# Reading a minibinder interface, edit by edit

The surface this binder covers is a patch of helix, strands and loops on the UPF0311 protein CAK95_06165 from Pseudorhodoplanes sinuspersici. The binder has 68 residues and three helices. All structures and binding effects described here are computed rather than measured.

Target sequence: MTLISSEPILRITAELADILHFGKTPIGERRVINILGGTVEGPKLTGKILPGGADWQFIRADGAAHVEARYTIESDTGAYILVSSEGVRHGPPDVLARLLTGETVDPSLYYFRTAMRFETGDQTLDWMNRVIAIARGQRERNAVKLDVYEVL

Starting binder: SDGLTDEEKRERIRRILMNLVRRVKPDIEEEDFTDEQRERLQEYIDILMNLGYDDPEDVERFLRAGGP

Structure prediction before any mutation:
């Protein structure tokens, strides 16, 4: 008996703006990344990410990024799904320094995991209202790719 | 706050970044960087300078979170 689905329920590519580096604030180190668009593919949902969402990141004292994103998906049939996502990203600094050379870094060499919730009024997608999902993220220069799995 | 000029701070940041890259690519030399790699290195240096992150602890923390 497995807790996590064996196949992704969604594959998401989020197109990202450059990071807005706030620096240290009285709350902590703030970064904001506006989400410009993207694609969503899965066996029960295909569509696109609408502009207007963002990732409101907070950098912890230990160097981990707390990620917190909200954005809207529009399905190919015109349904709207709100995504709420929260998680952590961190990795060894020497591994991530390899990005300076233009090297693609294998996502298994760092940790990027999020928990996701969905909200929609579409009757054919109502199953999404009743699940929690987890995602494995891959950060690229101007994008994030997410493999999204259902918690069973 | 340590009396270094901006250029001296940039050079410190450059050295820290290159030392980290050399941990995983020990034979890499800056002289062999492409124009794109030089631009990317300069981008990291500029961001770190603007944030005031010019020592190893701050640079490493910036990278642990995923860098720019």
């Amino acid at each position: 008996m497995t807790l996590i689905s064996s196949e992704p329920i969604l594959r998401i590519t989020a197109e990202l703006a450059d990071i807005l580096h706030f620096g240290k604030t009285p709350i902590g180190e703030r970064r904001v990344i506006n989400i410009l668009g993207g694609t969503v593919e899965g066996p029960k949902l295909t569509g696109k990410i609408l502009p207007g969402g963002a990732d409101w990141q907070f950098i912890r004292a230990d160097g981990a990024a707390h990620v917190e994103a909200r954005y809207t998906i529009e399905s190919d049939t015109g349904a709207y799904i709100l995504v709420s996502s929260e998680g952590v990203r961190h990795g060894p600094p020497d591994v991530l320094a390899r990005l300076l050379t233009g090297e693609t870094v294998d996502p298994s060499l760092y940790y990027f995991r999020t928990a996701m919730r969905f909200e929609t009024g579409d009757q054919t997608l109502d199953w999404m209202n009743r699940v929690i999902a987890i995602a494995r993220g891959q950060r690229e220069r101007n994008a994030v790719k997410l493999d999204v799995y259902e918690v069973l | 706050s340590d009396g270094l000029t901006d250029e001296e701070k940039r050079e410190r940041i450059r050295r820290i970044l290159m030392n980290l890259v050399r941990r995983v690519k020990p034979d890499i030399e800056e002289e062999d960087f492409t124009d794109e790699q030089r631009e990317r290195l300069q981008e990291y240096i500029d961001i770190l300078m603007n944030l005031g992150y010019d020592d190893p602890e701050d640079v490493e923390r910036f990278l642990r979170a995923g860098g720019p």

Each variant makes one edit to the baseline, the best design up to that point.

## 1. L20Q

Problem: Is L20Q, in binder helix 1, predicted to bind better or worse than the baseline?

Solution: Neither; predicted binding is about the same. Leu20 rests against the target's Asp94, whereas Gln20 hydrogen-bonds to that residue's backbone. Elsewhere, binder Asp58 gains a salt bridge to target Lys24, and binder Arg64 loses its backbone bond to target Gly91. These changes may cancel, and the baseline stands.

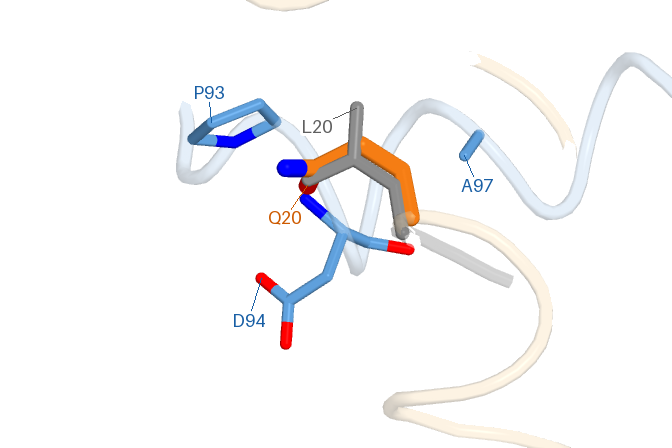
L20Q beside target Pro93, Asp94 and Ala97, with the old side chain gray, the new one orange and target residues blue. Throughout, dashed lines are the polar contacts of just the one model drawn; the text follows the consensus of the predictions, so the two can differ.

## 2. V24S

Problem: After V24S, in helix 1, does the modelled binder hold the target more or less avidly?

Solution: More avidly, the prediction suggests. Val24 touches the target's Asp94 and Arg98. Serine keeps both contacts and adds a hydrogen bond to the Asp94 backbone, so a small hydroxyl seems to suit this charged spot. Binder Lys25, Phe33 and Glu36 also gain contacts with target Arg98, Leu100 and Arg141, respectively. V24S joins the baseline.

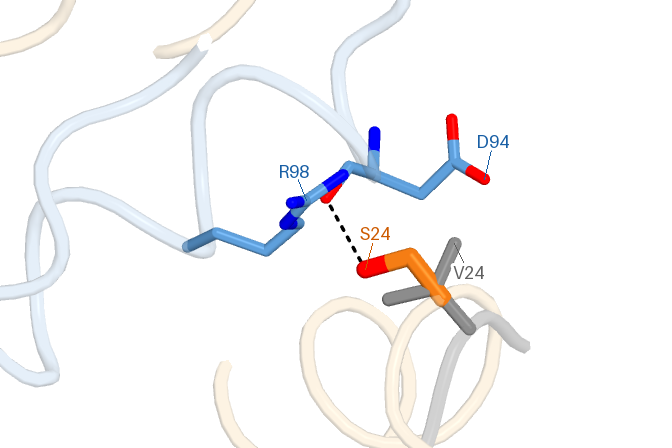
V24S with target Asp94 and Arg98.

## 3. Q37R

Problem: True or false: Q37R, in helix 2, changes predicted binding very little.

Solution: False; predicted binding deteriorates. Both glutamine and arginine lie against the target's Thr101 and hydrogen-bond to its backbone. However, binder Lys25 loses touch with target Arg98, Phe33 leaves target Leu100, and Arg40 loses a bond to the Leu100 backbone. The longer, charged side chain may unsettle its neighbours. Gln37 stays.

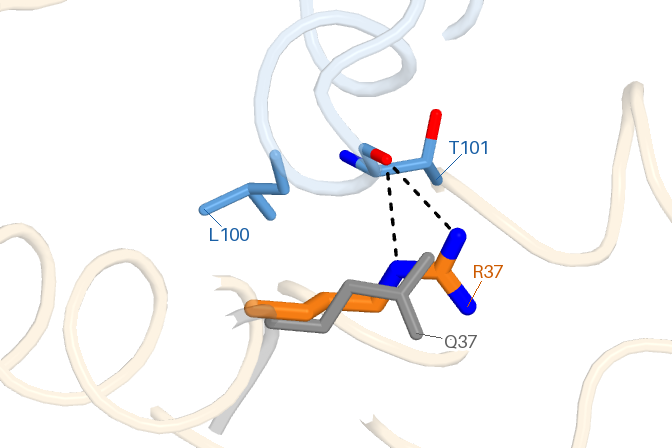
Q37R with target Leu100 and Thr101.

## 4. E36L

Problem: Give a verdict on E36L, in helix 2: tighter, looser or the same predicted binding?

Solution: About the same, as modelled. Glu36 forms a salt bridge with the target's Arg141, while leucine finds no lasting partner. Binder Arg40 also loses its bond to the target's Leu100 backbone. The bridge appears dispensable, as ion pairs exposed to water often are. The baseline is unchanged.

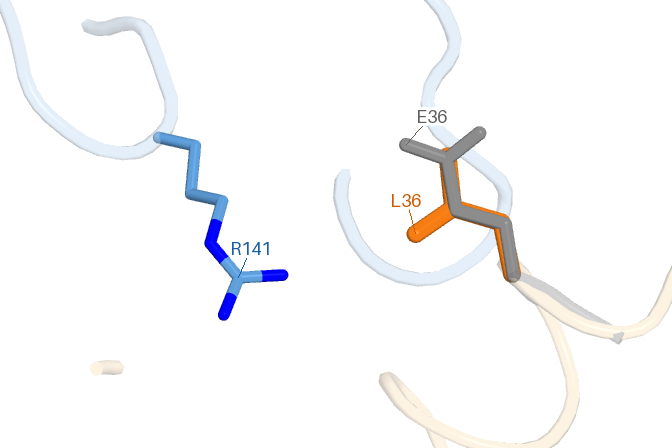
E36L with target Arg141.

## 5. A65L

Problem: Would A65L, in helix 3, be expected to bind better or worse than the baseline?

Solution: Worse; predicted binding drops. The binder's alanine nestles against target Ile59 and Ala65, with a backbone bond to Arg89. Leucine reaches further, to target Glu29 and Arg31, but nearby binder residues Arg61, Arg64 and Pro68 each lose a hydrogen bond. The extra bulk probably displaces this end of the binder, so alanine stays.

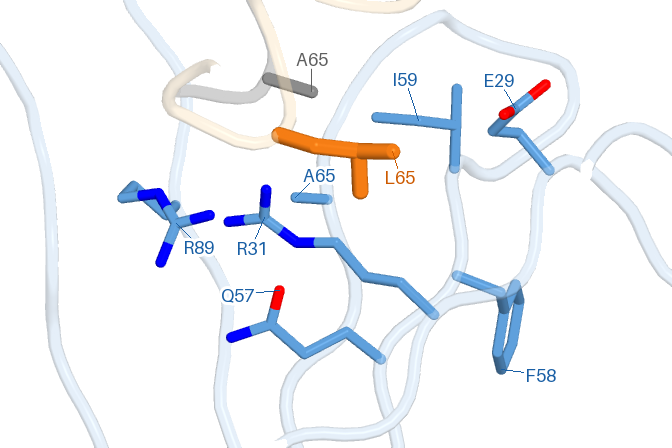
A65L with target residues including Glu29, Arg31, Ile59, Ala65 and Arg89.

## 6. E60K

Problem: Does E60K, in helix 3, make modelled binding more or less avid?

Solution: Apparently neither; predicted binding looks unchanged. Glutamate and lysine both lean on the target's Pro93. That contact presumably uses the carbon stem the two share, leaving the charge of little consequence. The baseline keeps Glu60.

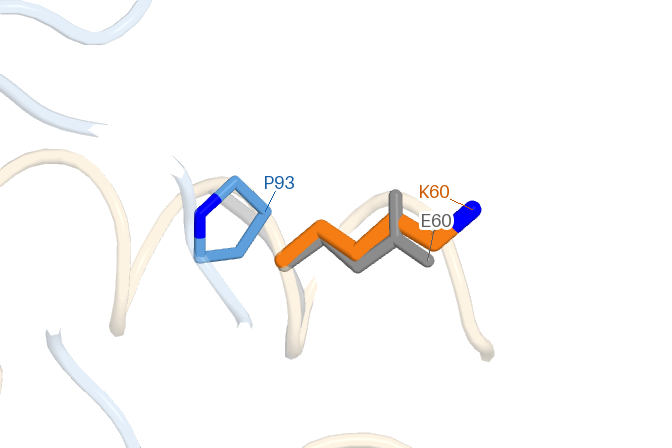
E60K with target Pro93.

## 7. Y53D

Problem: True or false: Y53D, in the loop after helix 2, has little effect on predicted binding.

Solution: False; predicted binding improves. Tyr53 lies against the target's Lys24 and Glu29 and hydrogen-bonds to Glu29. Aspartate instead forms a salt bridge with Lys24. Binder Leu51 now meets target Gly23 and Glu29 and bonds through its backbone to Lys24, perhaps because the ring is gone. These gains seem to outweigh losses that include binder Arg61's bridge to Glu29. Y53D is carried forward.

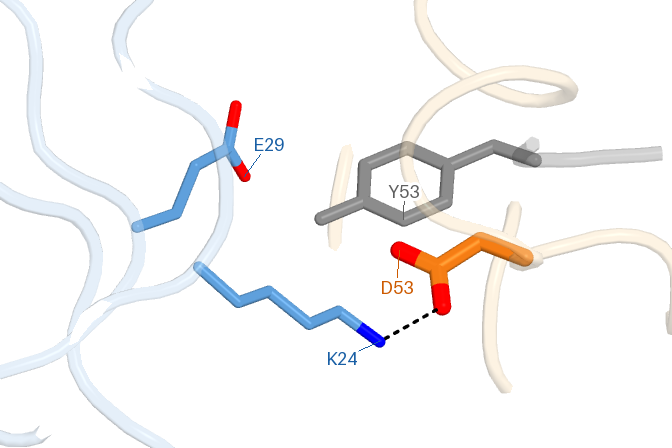
Y53D with target Lys24 and Glu29.

## 8. G67S

Problem: Is G67S, in the binder's C-terminal tail, predicted to bind more tightly, more loosely or the same?

Solution: More loosely, by prediction. Serine keeps glycine's backbone bond to the target's Arg31, but binder Pro68 loses its bond to target Arg139, and binder Ala65 parts from target Ala65. Glycine allows backbone angles that other residues resist, which the tail may need. Gly67 is retained.

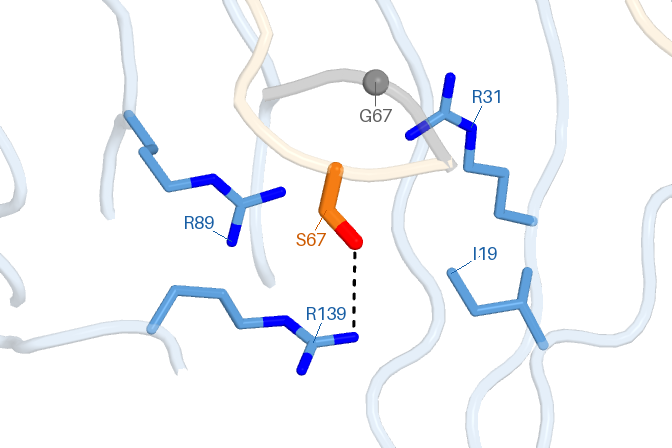
G67S with target Ile19, Arg31, Arg89 and Arg139.

## 9. R40D

Problem: You are considering ordering R40D, an edit in helix 2. Should you expect better or worse binding?

Solution: Far worse, according to the prediction. Arg40 lies against the target's Leu100 and Arg141, despite the positive charges of target Arg139 and Arg141 close by. Aspartate forms a salt bridge with Arg141 but gives up the Leu100 contact. Binder Phe33 also leaves Leu100 as Val21 meets it. Arginine's long reach seems worth more here than matching charges, and Arg40 stays.

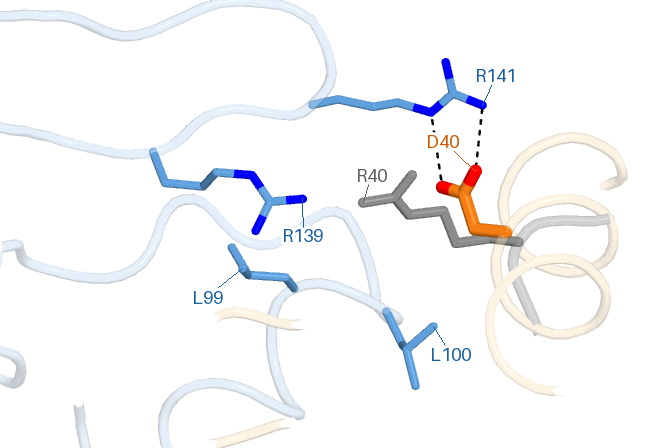
R40D with target Leu99, Leu100, Arg139 and Arg141.

## 10. Y44F

Problem: With Y44F, in helix 2, is the binder expected to be more or less avid?

Solution: Much less avid, as computed. Tyr44 touches the target's Leu100 and hydrogen-bonds to its backbone. Phenylalanine touches target Leu99 and Leu100 but lacks the hydroxyl for that bond. Binder Phe33 also loses Leu100, and Leu51 loses its contact with target Gly23 and its bond to Lys24. The hydroxyl may help position the whole helix. Tyr44 remains.

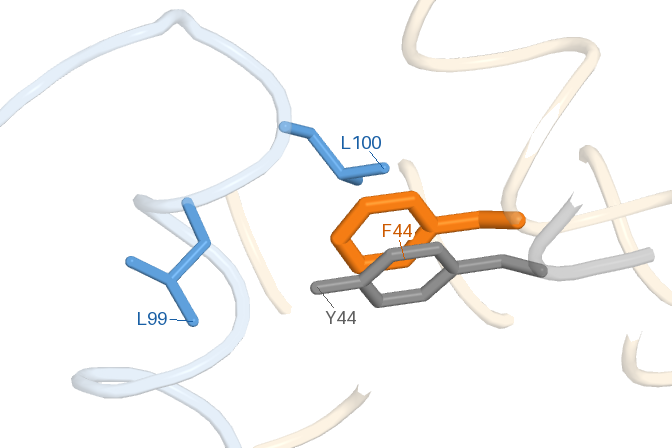
Y44F with target Leu99 and Leu100.

## 11. L51R

Problem: True or false: L51R, in helix 2, leaves predicted binding nearly unchanged.

Solution: False; predicted binding falls sharply. Leu51 fits against the target's Gly23, Lys24 and Glu29, with a backbone bond to Lys24. Arginine keeps only Glu29, adding a salt bridge to it. One ion pair seems poor compensation for a close fit along the strand, so leucine is kept.

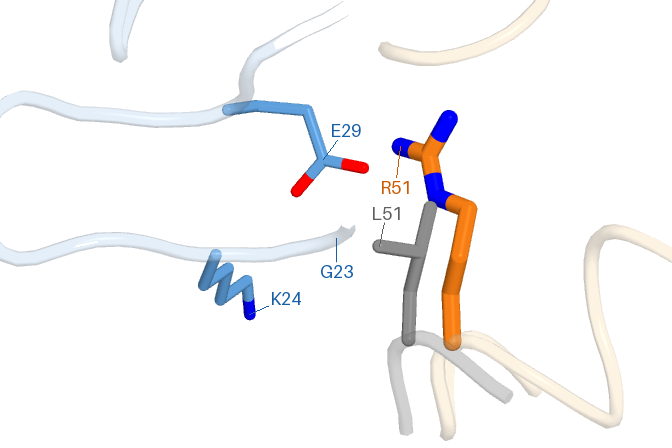
L51R with target Gly23, Lys24 and Glu29.

## 12. P68R

Problem: What is the predicted verdict on P68R, at the binder's last residue: tighter, looser or the same?

Solution: Far looser, in the model. Proline's backbone bonds to the target's Arg139. Arginine trades this for hydrogen bonds with target His21 and Arg141, and brings positive charge close to both Arg139 and Arg141. Repulsion and the loss of proline's rigidity are plausible causes. Pro68 stays.

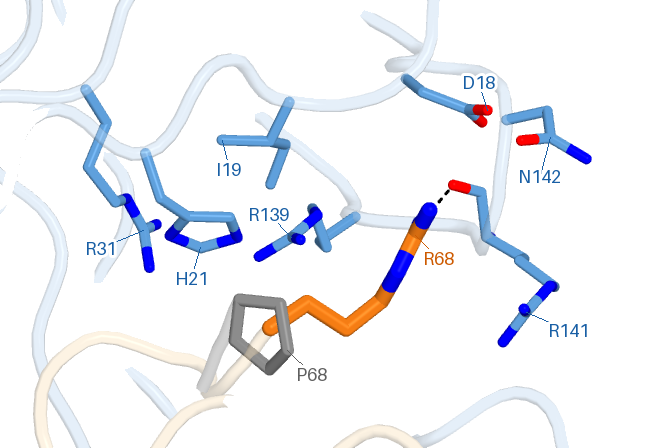
P68R with target residues including His21, Arg139 and Arg141.

## 13. L63R

Problem: Does L63R, in helix 3, give better or worse predicted binding than the baseline?

Solution: Far worse; predicted binding drops steeply. Leu63 sits against the target's Pro93 and Ala97, a nonpolar patch that offers a charge no partner. Arginine probably fits badly there, but the variant cannot be placed reliably on the target, so its contacts are unknown. Leu63 is retained.

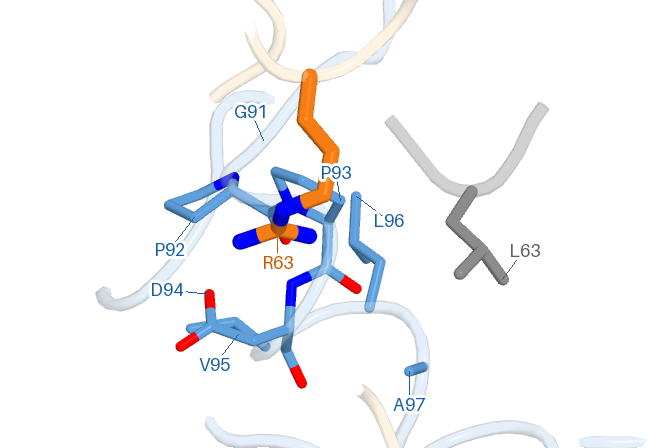
L63R, overlaid on the earlier design's pose, with target residues including Pro93 and Ala97.

## 14. L20Q

Problem: Does L20Q make modelled binding more or less avid when the baseline carries V24S and Y53D?

Solution: More avid, the prediction suggests. Glutamine again replaces leucine's contact with target Asp94 by a hydrogen bond to its backbone. This time no contact is lost elsewhere, and binder Arg40 gains a bond to the target's Leu99 backbone. Ser24, one turn away, also bonds to Asp94 and may help, although its influence is not separated from that of Asp53. L20Q joins the baseline.

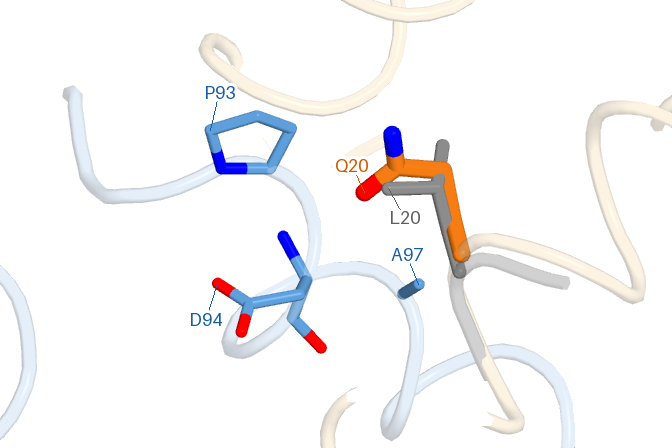
L20Q with target Pro93, Asp94 and Ala97.

## 15. V59I

Problem: True or false: V59I, in helix 3, hardly alters predicted binding.

Solution: False; predicted binding deteriorates. Neither valine nor isoleucine keeps in touch with the target, and the only gain is a contact between binder Gln20 and target Pro93. The contacts do not explain the drop, though the extra carbon might disturb the binder's own packing. Val59 stays.

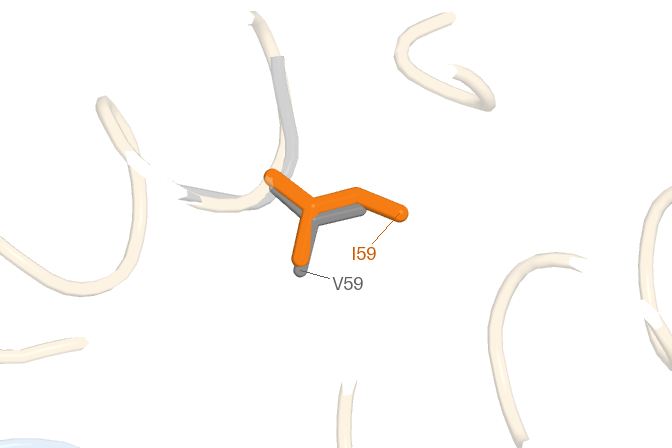
V59I, with no target residue near enough to draw.

## 16. A65N

Problem: Should A65N, in helix 3, give tighter, looser or the same predicted binding?

Solution: Far looser, by prediction. The binder's Ala65 touches target Ile59 and makes backbone bonds to target Gly63 and Arg89. With asparagine, no trustworthy bound arrangement emerges. Since nonpolar leucine and polar asparagine both fare worse, limited room is the likeliest shared cause. Alanine is kept.

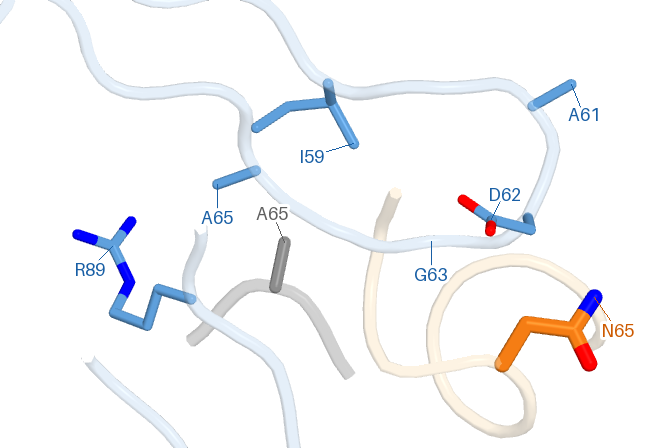
A65N, overlaid on the earlier design's pose, with target residues including Ile59, Gly63 and Arg89.

## The resulting design

The best design is variant 14, which combines L20Q, V24S and Y53D. It is predicted to bind far better than the starting binder, and its interface is modelled with confidence.

Final sequence: SDGLTDEEKRERIRRILMNQVRRSKPDIEEEDFTDEQRERLQEYIDILMNLGDDDPEDVERFLRAGGP

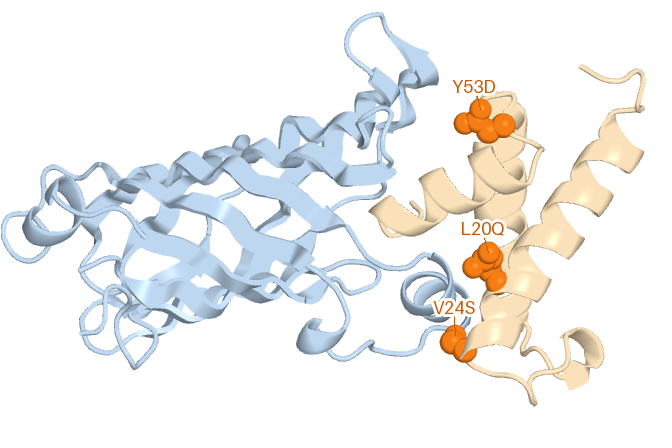
The whole final complex, with the target pale blue, the binder pale orange and the side chains that differ from the start as orange spheres.

## What this target wants

Along the target's helix, the predictions favor nonpolar contact combined with hydrogen bonds to the backbone. Binder Leu63 covers target Pro93 and Ala97, while Leu17, Phe33, Arg40, Leu41 and Tyr44 surround target Leu100. Position 40 favors a long side chain, 44 a ring with a hydroxyl, and 37 glutamine over arginine. Beside target Asp94, serine is preferred at 24, as is glutamine at 20 once Ser24 and Asp53 are present.

On the strands, the predictions favor leucine at binder position 51 and a short acid at 53, facing target Lys24. The binder's end does best with compact Ala65, Gly67 and Pro68, whose backbones bond to target arginines. Positions 36 and 60 tolerate the edits tried.

The predictions argue against extra bulk at binder positions 59, 65 and 67, and against arginine at 51, 63 or 68. They also warn against giving up close-fitting contacts for a salt bridge, as R40D and L51R do.